# Changing a Minibinder One Step at a Time: A Worked Example

The target is Addiction module antitoxin, a bacterial protein (the sequence may be one domain of it).

Target sequence: MAKYKISFKKSVGKDFKSIPKKDVPKILQKIESLADNPRAEGCIKLSGLDNYRIRQGLYRIIYEIRDAVLIINVIKVAHRSSVYKNN

Starting binder, 91 residues: EKRLYSFDLIYAVLESYASELYGEKEKKKILKSFNKVSKIWKKKDKKYKDSISREELEELLEKYNLDSKEMKKLLKKIFKEFPNSFYVENQ

This is the structural model for those sequences.
Amino acid sequence: MAKYKISFKKSVGKDFKSIPKKDVPKILQKIESLADNPRAEGCIKLSGLDNYRIRQGLYRIIYEIRDAVLIINVIKVAHRSSVYKNN
Amino acid sequence: EKRLYSFDLIYAVLESYASELYGEKEKKKILKSFNKVSKIWKKKDKKYKDSISREELEELLEKYNLDSKEMKKLLKKIFKEFPNSFYVENQ
Repeated sequence: MAKYKISFKKSVGKDFKSIPKKDVPKILQKIESLADNPRAEGCIKLSGLDNYRIRQGLYRIIYEIRDAVLIINVIKVAHRSSVYKNN
Repeated sequence: EKRLYSFDLIYAVLESYASELYGEKEKKKILKSFNKVSKIWKKKDKKYKDSISREELEELLEKYNLDSKEMKKLLKKIFKEFPNSFYVENQ
């Protein structure tokens, strides 16, 4: 099984600034695991070419898989419930 | 082809681990030291100003006496635990 390299879109660093410090390593550990299995259990393919979502706790990790060059590009990390705080 | 690491991502994990392992004063010192190296690097390397190789990061920390025992321990832990993360494509 080929091992993927993980890259991050530059904006993802800013995404992590809004995430509680205790949750940051857990999210990155989940992202690290994608290098061995980019389509692991619990990932969901999104609309659009080769974009996927996986969860860590209450956070969603959106990433792209570039199989031809063996790269996973992390696009966004966001808390799933931020939309539900409309009140 | 050297591996380049995002300052923002290293900072996020560094802050998390420093908060877990050390008191507020030591955490603040660690983060201030890391930010100082980031500013120095941005002045030196305009092409890759937001990312740095591990070797260059460690060299700058040592050169400016910012490589405390705590800083070295945290960076060693981070690079060991996330061998595939923080990588920024050179483009």

Every verdict on binding below comes from a computer's estimate of the interface, and the structures are modelled too; nothing here was measured.

1. What does L21K do to binding, taking the starting design as the baseline? Binding is predicted to be unaltered. Binder residue L21 sits on helix 1 but has no steady contact with the target, and K21 in its place has none either. The mutation trades a greasy side chain for a positively charged one, a drastic change in character. The likely reason it matters so little is that the target isn't there to feel it. The baseline stays as it was.

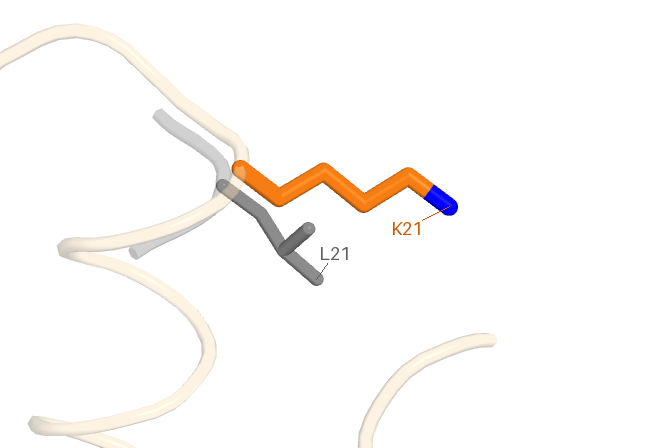
Close-up of L21K, with the old side chain in gray and the new one in orange; target residues are blue in these views, but none is close enough to be drawn here. These views use one predicted model apiece and draw its polar contacts as dashes; the description keeps to bonds found in a majority of the models.

2. We are working through a panel of mutants: does E59K make the binder stick better to the target? No, binding is predicted to stay roughly where it was. E59 is on the binder's helix 3, away from the target, and K59 makes no steady contact either. The side chain's charge flips from negative to positive, yet with no target residue close by, that flip probably has little to act on. The baseline is unchanged.

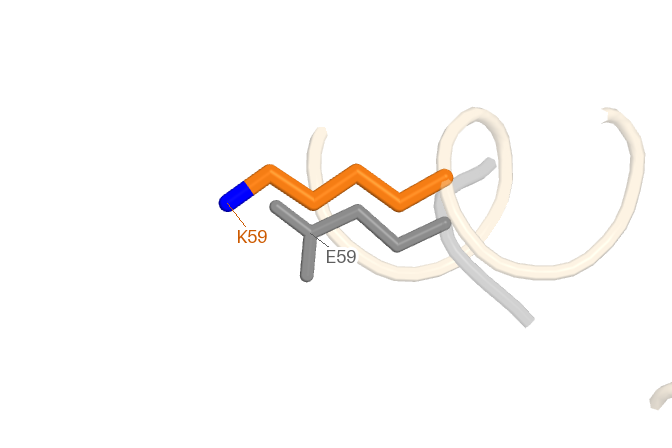
Close-up of E59K, with no target residue close enough to be drawn.

3. Is L21K+K42R bad news for the binding of the binder? Neither good nor bad, by the prediction. L21K returns from the first mutant, now joined by a mutation on helix 2. Neither binder position touches the target steadily, before or after. K42R also keeps the positive charge, so it is a mild swap in any case. The baseline carries on.

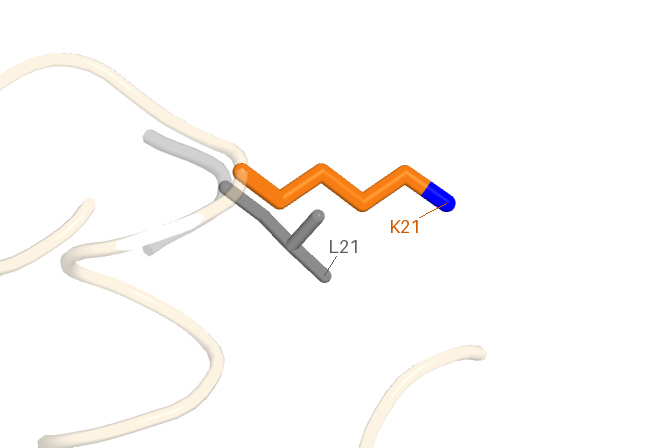
Close-up of L21K from the L21K+K42R mutant, with no target residue close enough to be drawn.

4. If we swap in S85A, does the binder hold onto the target any differently? Not really; the predicted hold is about the same as before. This one is less obvious, because S85 lies in the binder's final loop, right at the interface. In the baseline it packs against the target's F8 and hydrogen-bonds to the target's E32 through both its backbone and its side chain. A85 has no hydroxyl group, and it keeps only faint contact with F8 and E32. The inference is that the serine's side chain adds little to the predicted binding, even though its contacts look attractive. The baseline stays.

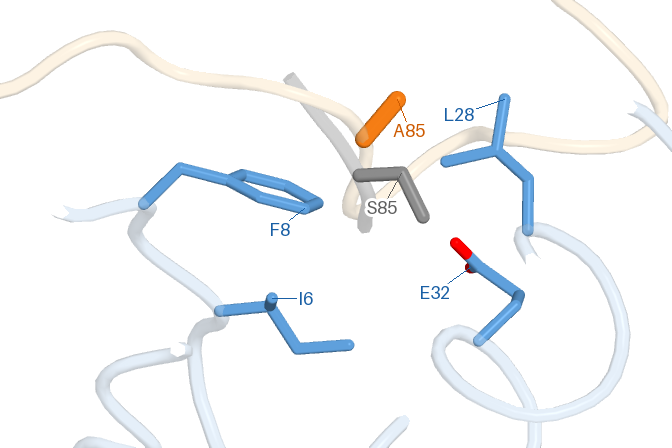
Close-up of S85A, with the target's I6, F8, L28 and E32.

5. Would F82L compromise the hold of the binder on the target? Yes, severely, according to the prediction. F82 is in the same final loop, where its ring rests against the target's L28 and Q29. With L82 the model no longer settles on a dependable placement, so there are no new contacts to read. Leucine is greasy too, but it is smaller and has no aromatic ring. That suggests, as an inference, that this spot needs the phenylalanine's size or its ring, and not just any nonpolar side chain. The baseline is kept.

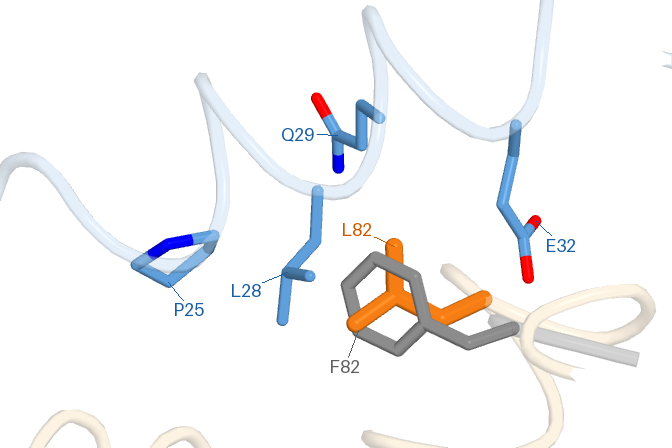
Close-up of F82L, with the target's P25, L28, Q29 and E32.

6. What does P83L, one position further along the loop, do to binding? Binding is predicted to suffer badly. In the baseline, P83 packs against the target's E32. Once L83 replaces it, the modelled complex can't be placed with any assurance. Both side chains are nonpolar, so a change of polarity can't be the reason. The contacts don't show what is, though proline's ring, which ties back into the backbone, is the feature that has gone. The baseline stays.

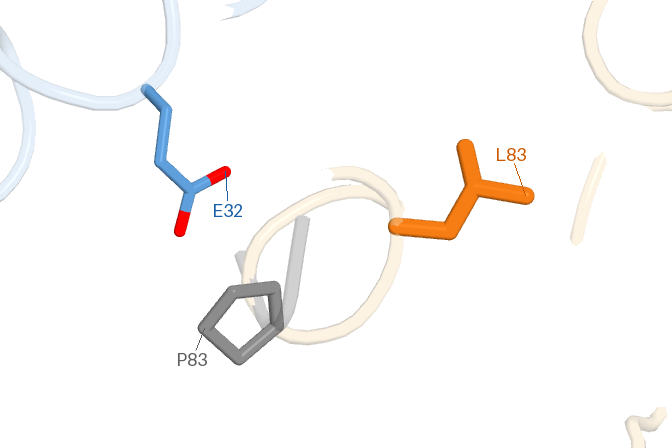
Close-up of P83L, laid onto the earlier design's pose, with the target's E32.

7. Next on the panel is D8E+N84Y: does it make the binder stick better? No, binding is predicted to get worse. On helix 1, D8 packs against the target's G13. In the final loop, N84 touches the target's I6, E32 and A35, and hydrogen-bonds to E32 through both backbone and side chain. The mutant has no trustworthy pose, so neither new residue's contacts can be read. D8E keeps the negative charge on a longer side chain, while N84Y puts a bulky aromatic where a small polar group sat. The second looks the more disruptive, but that is an inference, since the two were never separated. The baseline remains.

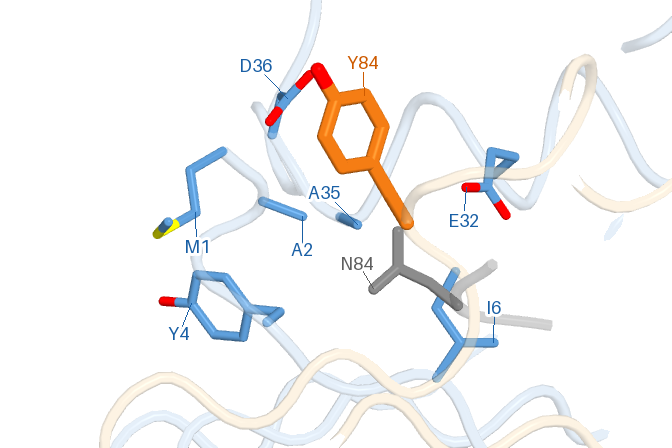
Close-up of N84Y from the D8E+N84Y mutant, with the target's M1, A2, Y4, I6, E32, A35 and D36.

8. Is Y87W bad news for the binding of the binder? Neither good nor bad, the prediction says. Y87, also in the final loop, pairs with the target's F8 through a backbone-to-backbone hydrogen bond. W87 instead packs its large ring system against the target's F8 and L28. Nearby, binder residues F82, F86 and E89 pick up contacts with the target's E32, I6 and K10 respectively, while S85 loses its packing on F8. More contact doesn't bring a better prediction here; perhaps the gains and losses cancel. The baseline is unchanged.

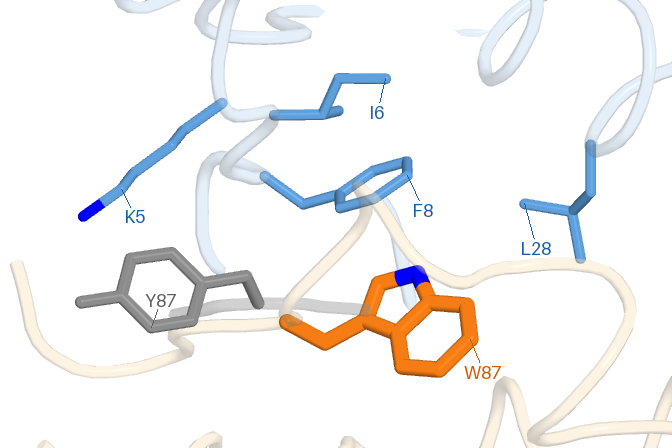
Close-up of Y87W, with the target's K5, I6, F8 and L28.

9. If we swap in L9G+F86Y, does the binder hold on any differently? Yes, it is predicted to lose most of its hold. L9, on helix 1, packs against the target's F8 and F16, and F86, in the final loop, packs against L28. The mutant gives no reliable pose. Glycine has no side chain to fill the space leucine occupied between those aromatic residues, whereas F86Y keeps the ring and adds a polar hydroxyl. L9G is therefore the likelier culprit, though this pair can't prove it. The baseline stays.

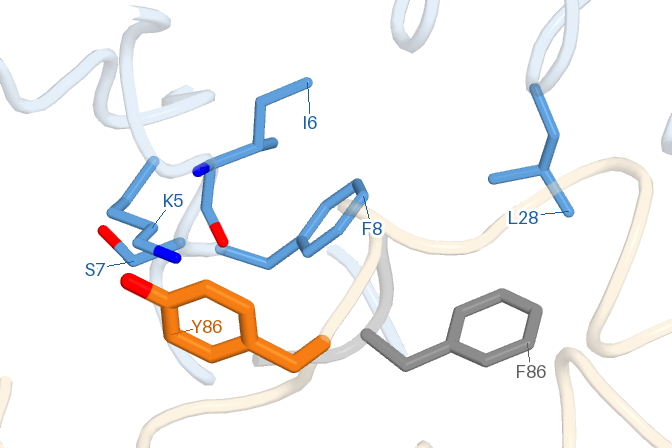
Close-up of F86Y from the L9G+F86Y mutant, with the target's K5, I6, S7, F8 and L28.

10. Would L9E+F82Y compromise the hold of the binder? Yes, and heavily, by the prediction. Two binder positions already met change together: L9, against the target's F8 and F16, and F82, against L28 and Q29. Again the model finds no pose worth trusting. L9E places a negative charge among greasy aromatic neighbours, which is a plausible reason for the loss. F82Y keeps its ring, but its own share stays unknown. The baseline carries on.

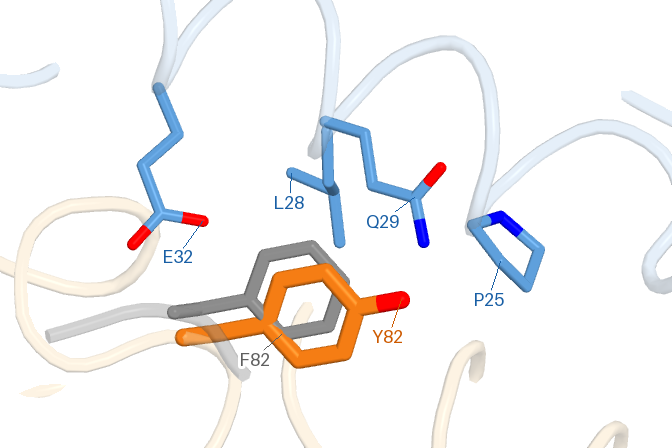
Close-up of F82Y from the L9E+F82Y mutant, with the target's P25, L28, Q29 and E32.

11. What does V13I do to binding? Binding is predicted to improve greatly. V13 is on helix 1 and packs against the target's L28. I13 keeps that contact and adds the target's P25. Elsewhere, F82 now also packs on E32, and Y87 packs on K5 and gains a backbone-to-backbone hydrogen bond with I6. Isoleucine is slightly larger than valine and just as greasy, so the likely benefit is a fuller fit against a nonpolar patch. The V13I mutant becomes the new baseline.

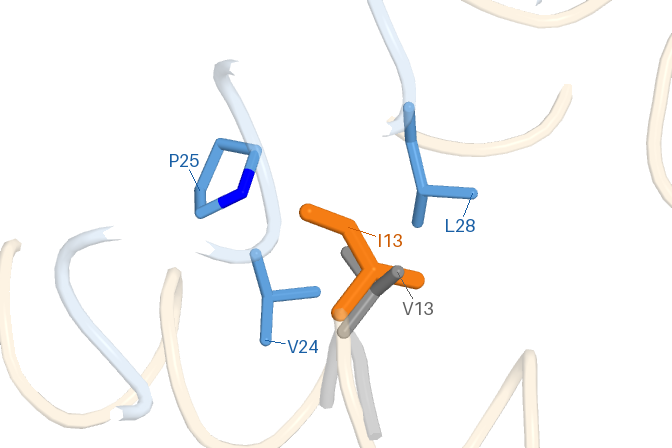
Close-up of V13I, with the target's V24, P25 and L28.

12. Does Y5M+E24K, added to the new baseline, make the binder stick better? Yes, binding is predicted to improve. Yet neither position, Y5 in a loop near the binder's start or E24 on helix 2, has a steady contact with the target before or after. The changes show up elsewhere. R3 gains a side-chain hydrogen bond to the backbone of the target's I6, L9 packs on V12, and A12 packs on F16. Against that, D50 loses a salt bridge with the target's K10, and N84 loses its packing on K3 and a backbone hydrogen bond with I6. The contacts don't explain how the mutations bring this about, or which of them matters. Both are carried forward, so the baseline now holds V13I+Y5M+E24K.

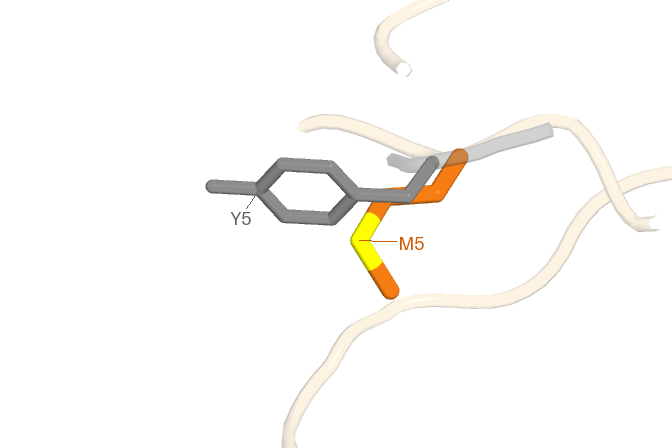
Close-up of Y5M from the Y5M+E24K mutant, with no target residue close enough to be drawn.

13. Is F82V+V88E bad news for binding? Yes, very bad news by the prediction. In the current baseline, F82 packs against the target's L28, Q29 and E32, while V88, further along the loop, only grazes S7 and F8. The mutant's pose is too uncertain to read. Valine is much smaller than phenylalanine and has no ring, which echoes F82L and makes F82V a reasonable suspect. V88E also brings in a negative charge, and its part can't be separated out. The baseline stays.

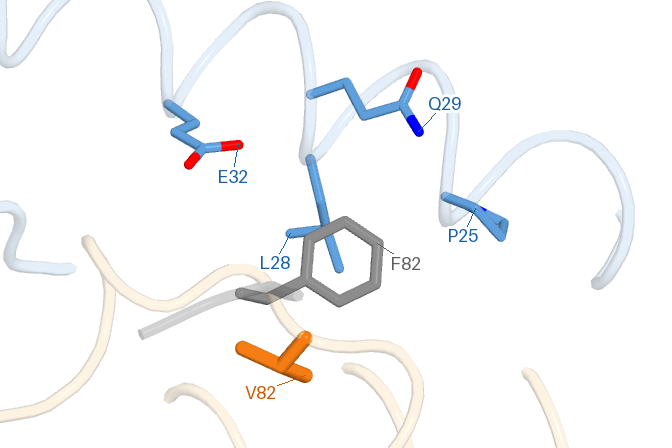
Close-up of F82V from the F82V+V88E mutant, with the target's P25, L28, Q29 and E32.

14. If we swap in Y17E+S85R, does the binder hold on any differently? Yes, it is predicted to lose hold drastically. Y17, on helix 1, packs against the target's P25. S85 touches F8 and hydrogen-bonds to E32. No dependable pose comes back. Losing the serine's side chain was tolerated in S85A, so that loss alone is a poor explanation. More likely causes are the bulk of arginine in that spot, or a charged residue replacing the aromatic Y17 beside P25. The pair doesn't say which. The baseline is kept.

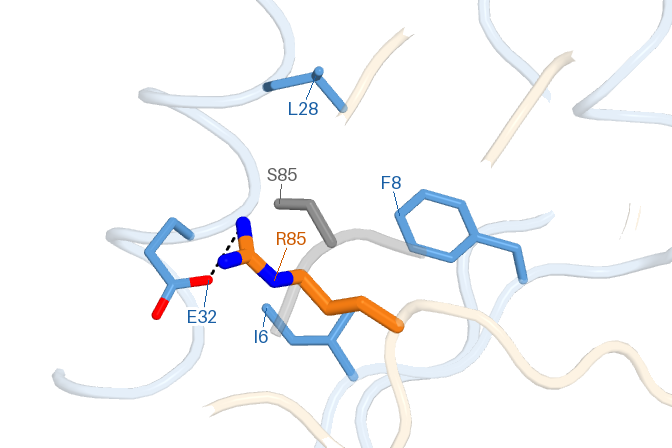
Close-up of S85R from the Y17E+S85R mutant, with the target's I6, F8, L28 and E32.

15. Would L9G+A12M compromise the hold of the binder? Yes, very much so, according to the prediction. This time the pose can be read. L9 had packed against the target's F8, V12, G13 and F16, and G9 touches nothing steadily. A12 had packed against F16 and V24, and the longer M12 keeps only F16. Binder residue D8 also loses its packing on G13 and its salt bridge with K17, and R3 loses its hydrogen bond to I6. N84 and F86 gain backbone hydrogen bonds with I6, but these don't rescue the prediction. The emptied leucine site is the likeliest reason, although A12M may contribute. The baseline stays.

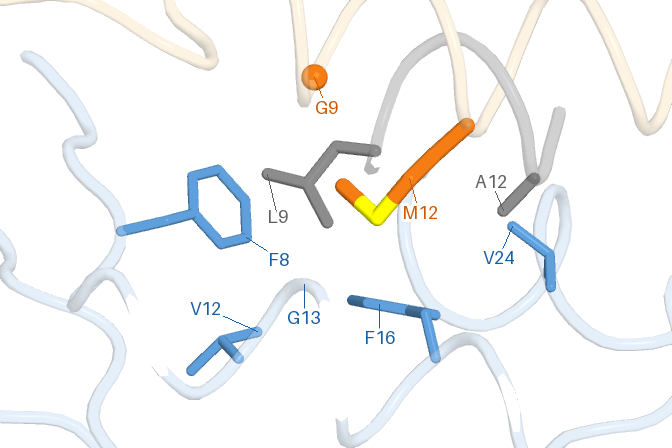
Close-up of L9G+A12M, with the target's F8, V12, G13, F16 and V24.

16. What does D45S do to binding? Binding is predicted to be unaltered. D45 lies in a binder loop with no steady target contact, and S45 makes none either. The mutation removes a negative charge, but probably too far from the target to count. The baseline remains.

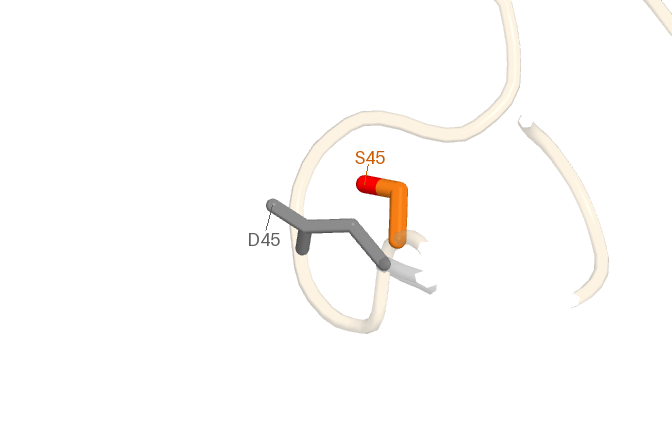
Close-up of D45S, with no target residue close enough to be drawn.

17. Last question: does A12M+F82E make the binder stick better? No, binding is predicted to become far worse. A12 packs against the target's F16 and V24, and F82 against L28, Q29 and E32. The mutant has no pose to rely on. F82E swaps a greasy ring for a negative charge close to the target's own negative E32, so repulsion is a fair inference, with A12M's share unknown. The baseline stands.

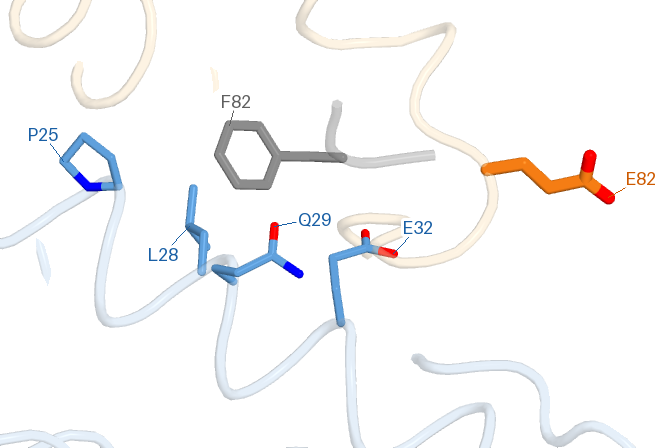
Close-up of F82E from the A12M+F82E mutant, laid onto the earlier design's pose, with the target's P25, L28, Q29 and E32.

The best design is therefore the start plus V13I+Y5M+E24K, predicted to bind far better than the starting binder.

Final binder: EKRLMSFDLIYAILESYASELYGKKEKKKILKSFNKVSKIWKKKDKKYKDSISREELEELLEKYNLDSKEMKKLLKKIFKEFPNSFYVENQ

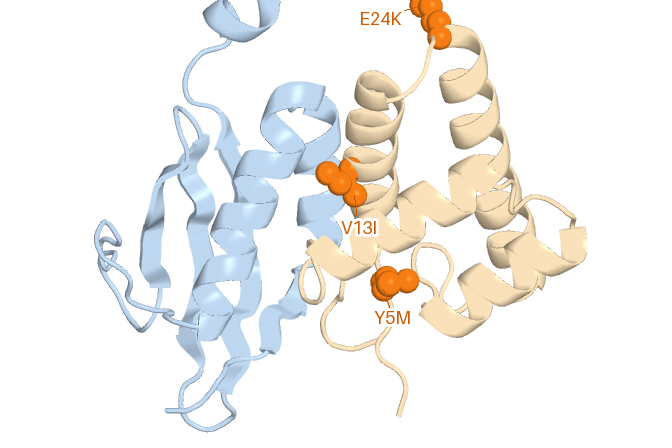
The whole final complex, with the target in pale blue, the binder in pale orange, and the side chains that differ from the start as orange spheres.

What does this target want from a binder? The predictions favor a greasy helix 1 facing the target's F8, F16, P25 and L28. Position 13 does best with isoleucine, the one interface mutation shown on its own to help. Position 9 appears to need a sizeable nonpolar side chain: every mutant with glycine or glutamate there fares far worse, though always alongside a second mutation. Position 12 is best left as alanine for now, since methionine appears only in failing pairs.

The final loop carries the other half of the interface. Phenylalanine at 82 is favored, with leucine clearly worse on its own and valine, glutamate and tyrosine worse in company. Proline at 83 should stay. Asparagine at 84 suits the target's E32, and a bulky tyrosine there is doubtful. Position 85 accepts serine or alanine, but arginine is risky; position 87 accepts tyrosine or tryptophan.

The things to avoid are negative charge in the greasy contacts or beside E32, and shrinking the side chains that fill them. Surface mutations away from the target mostly change nothing, yet Y5M+E24K is a reminder that they sometimes do, for reasons the contacts leave open.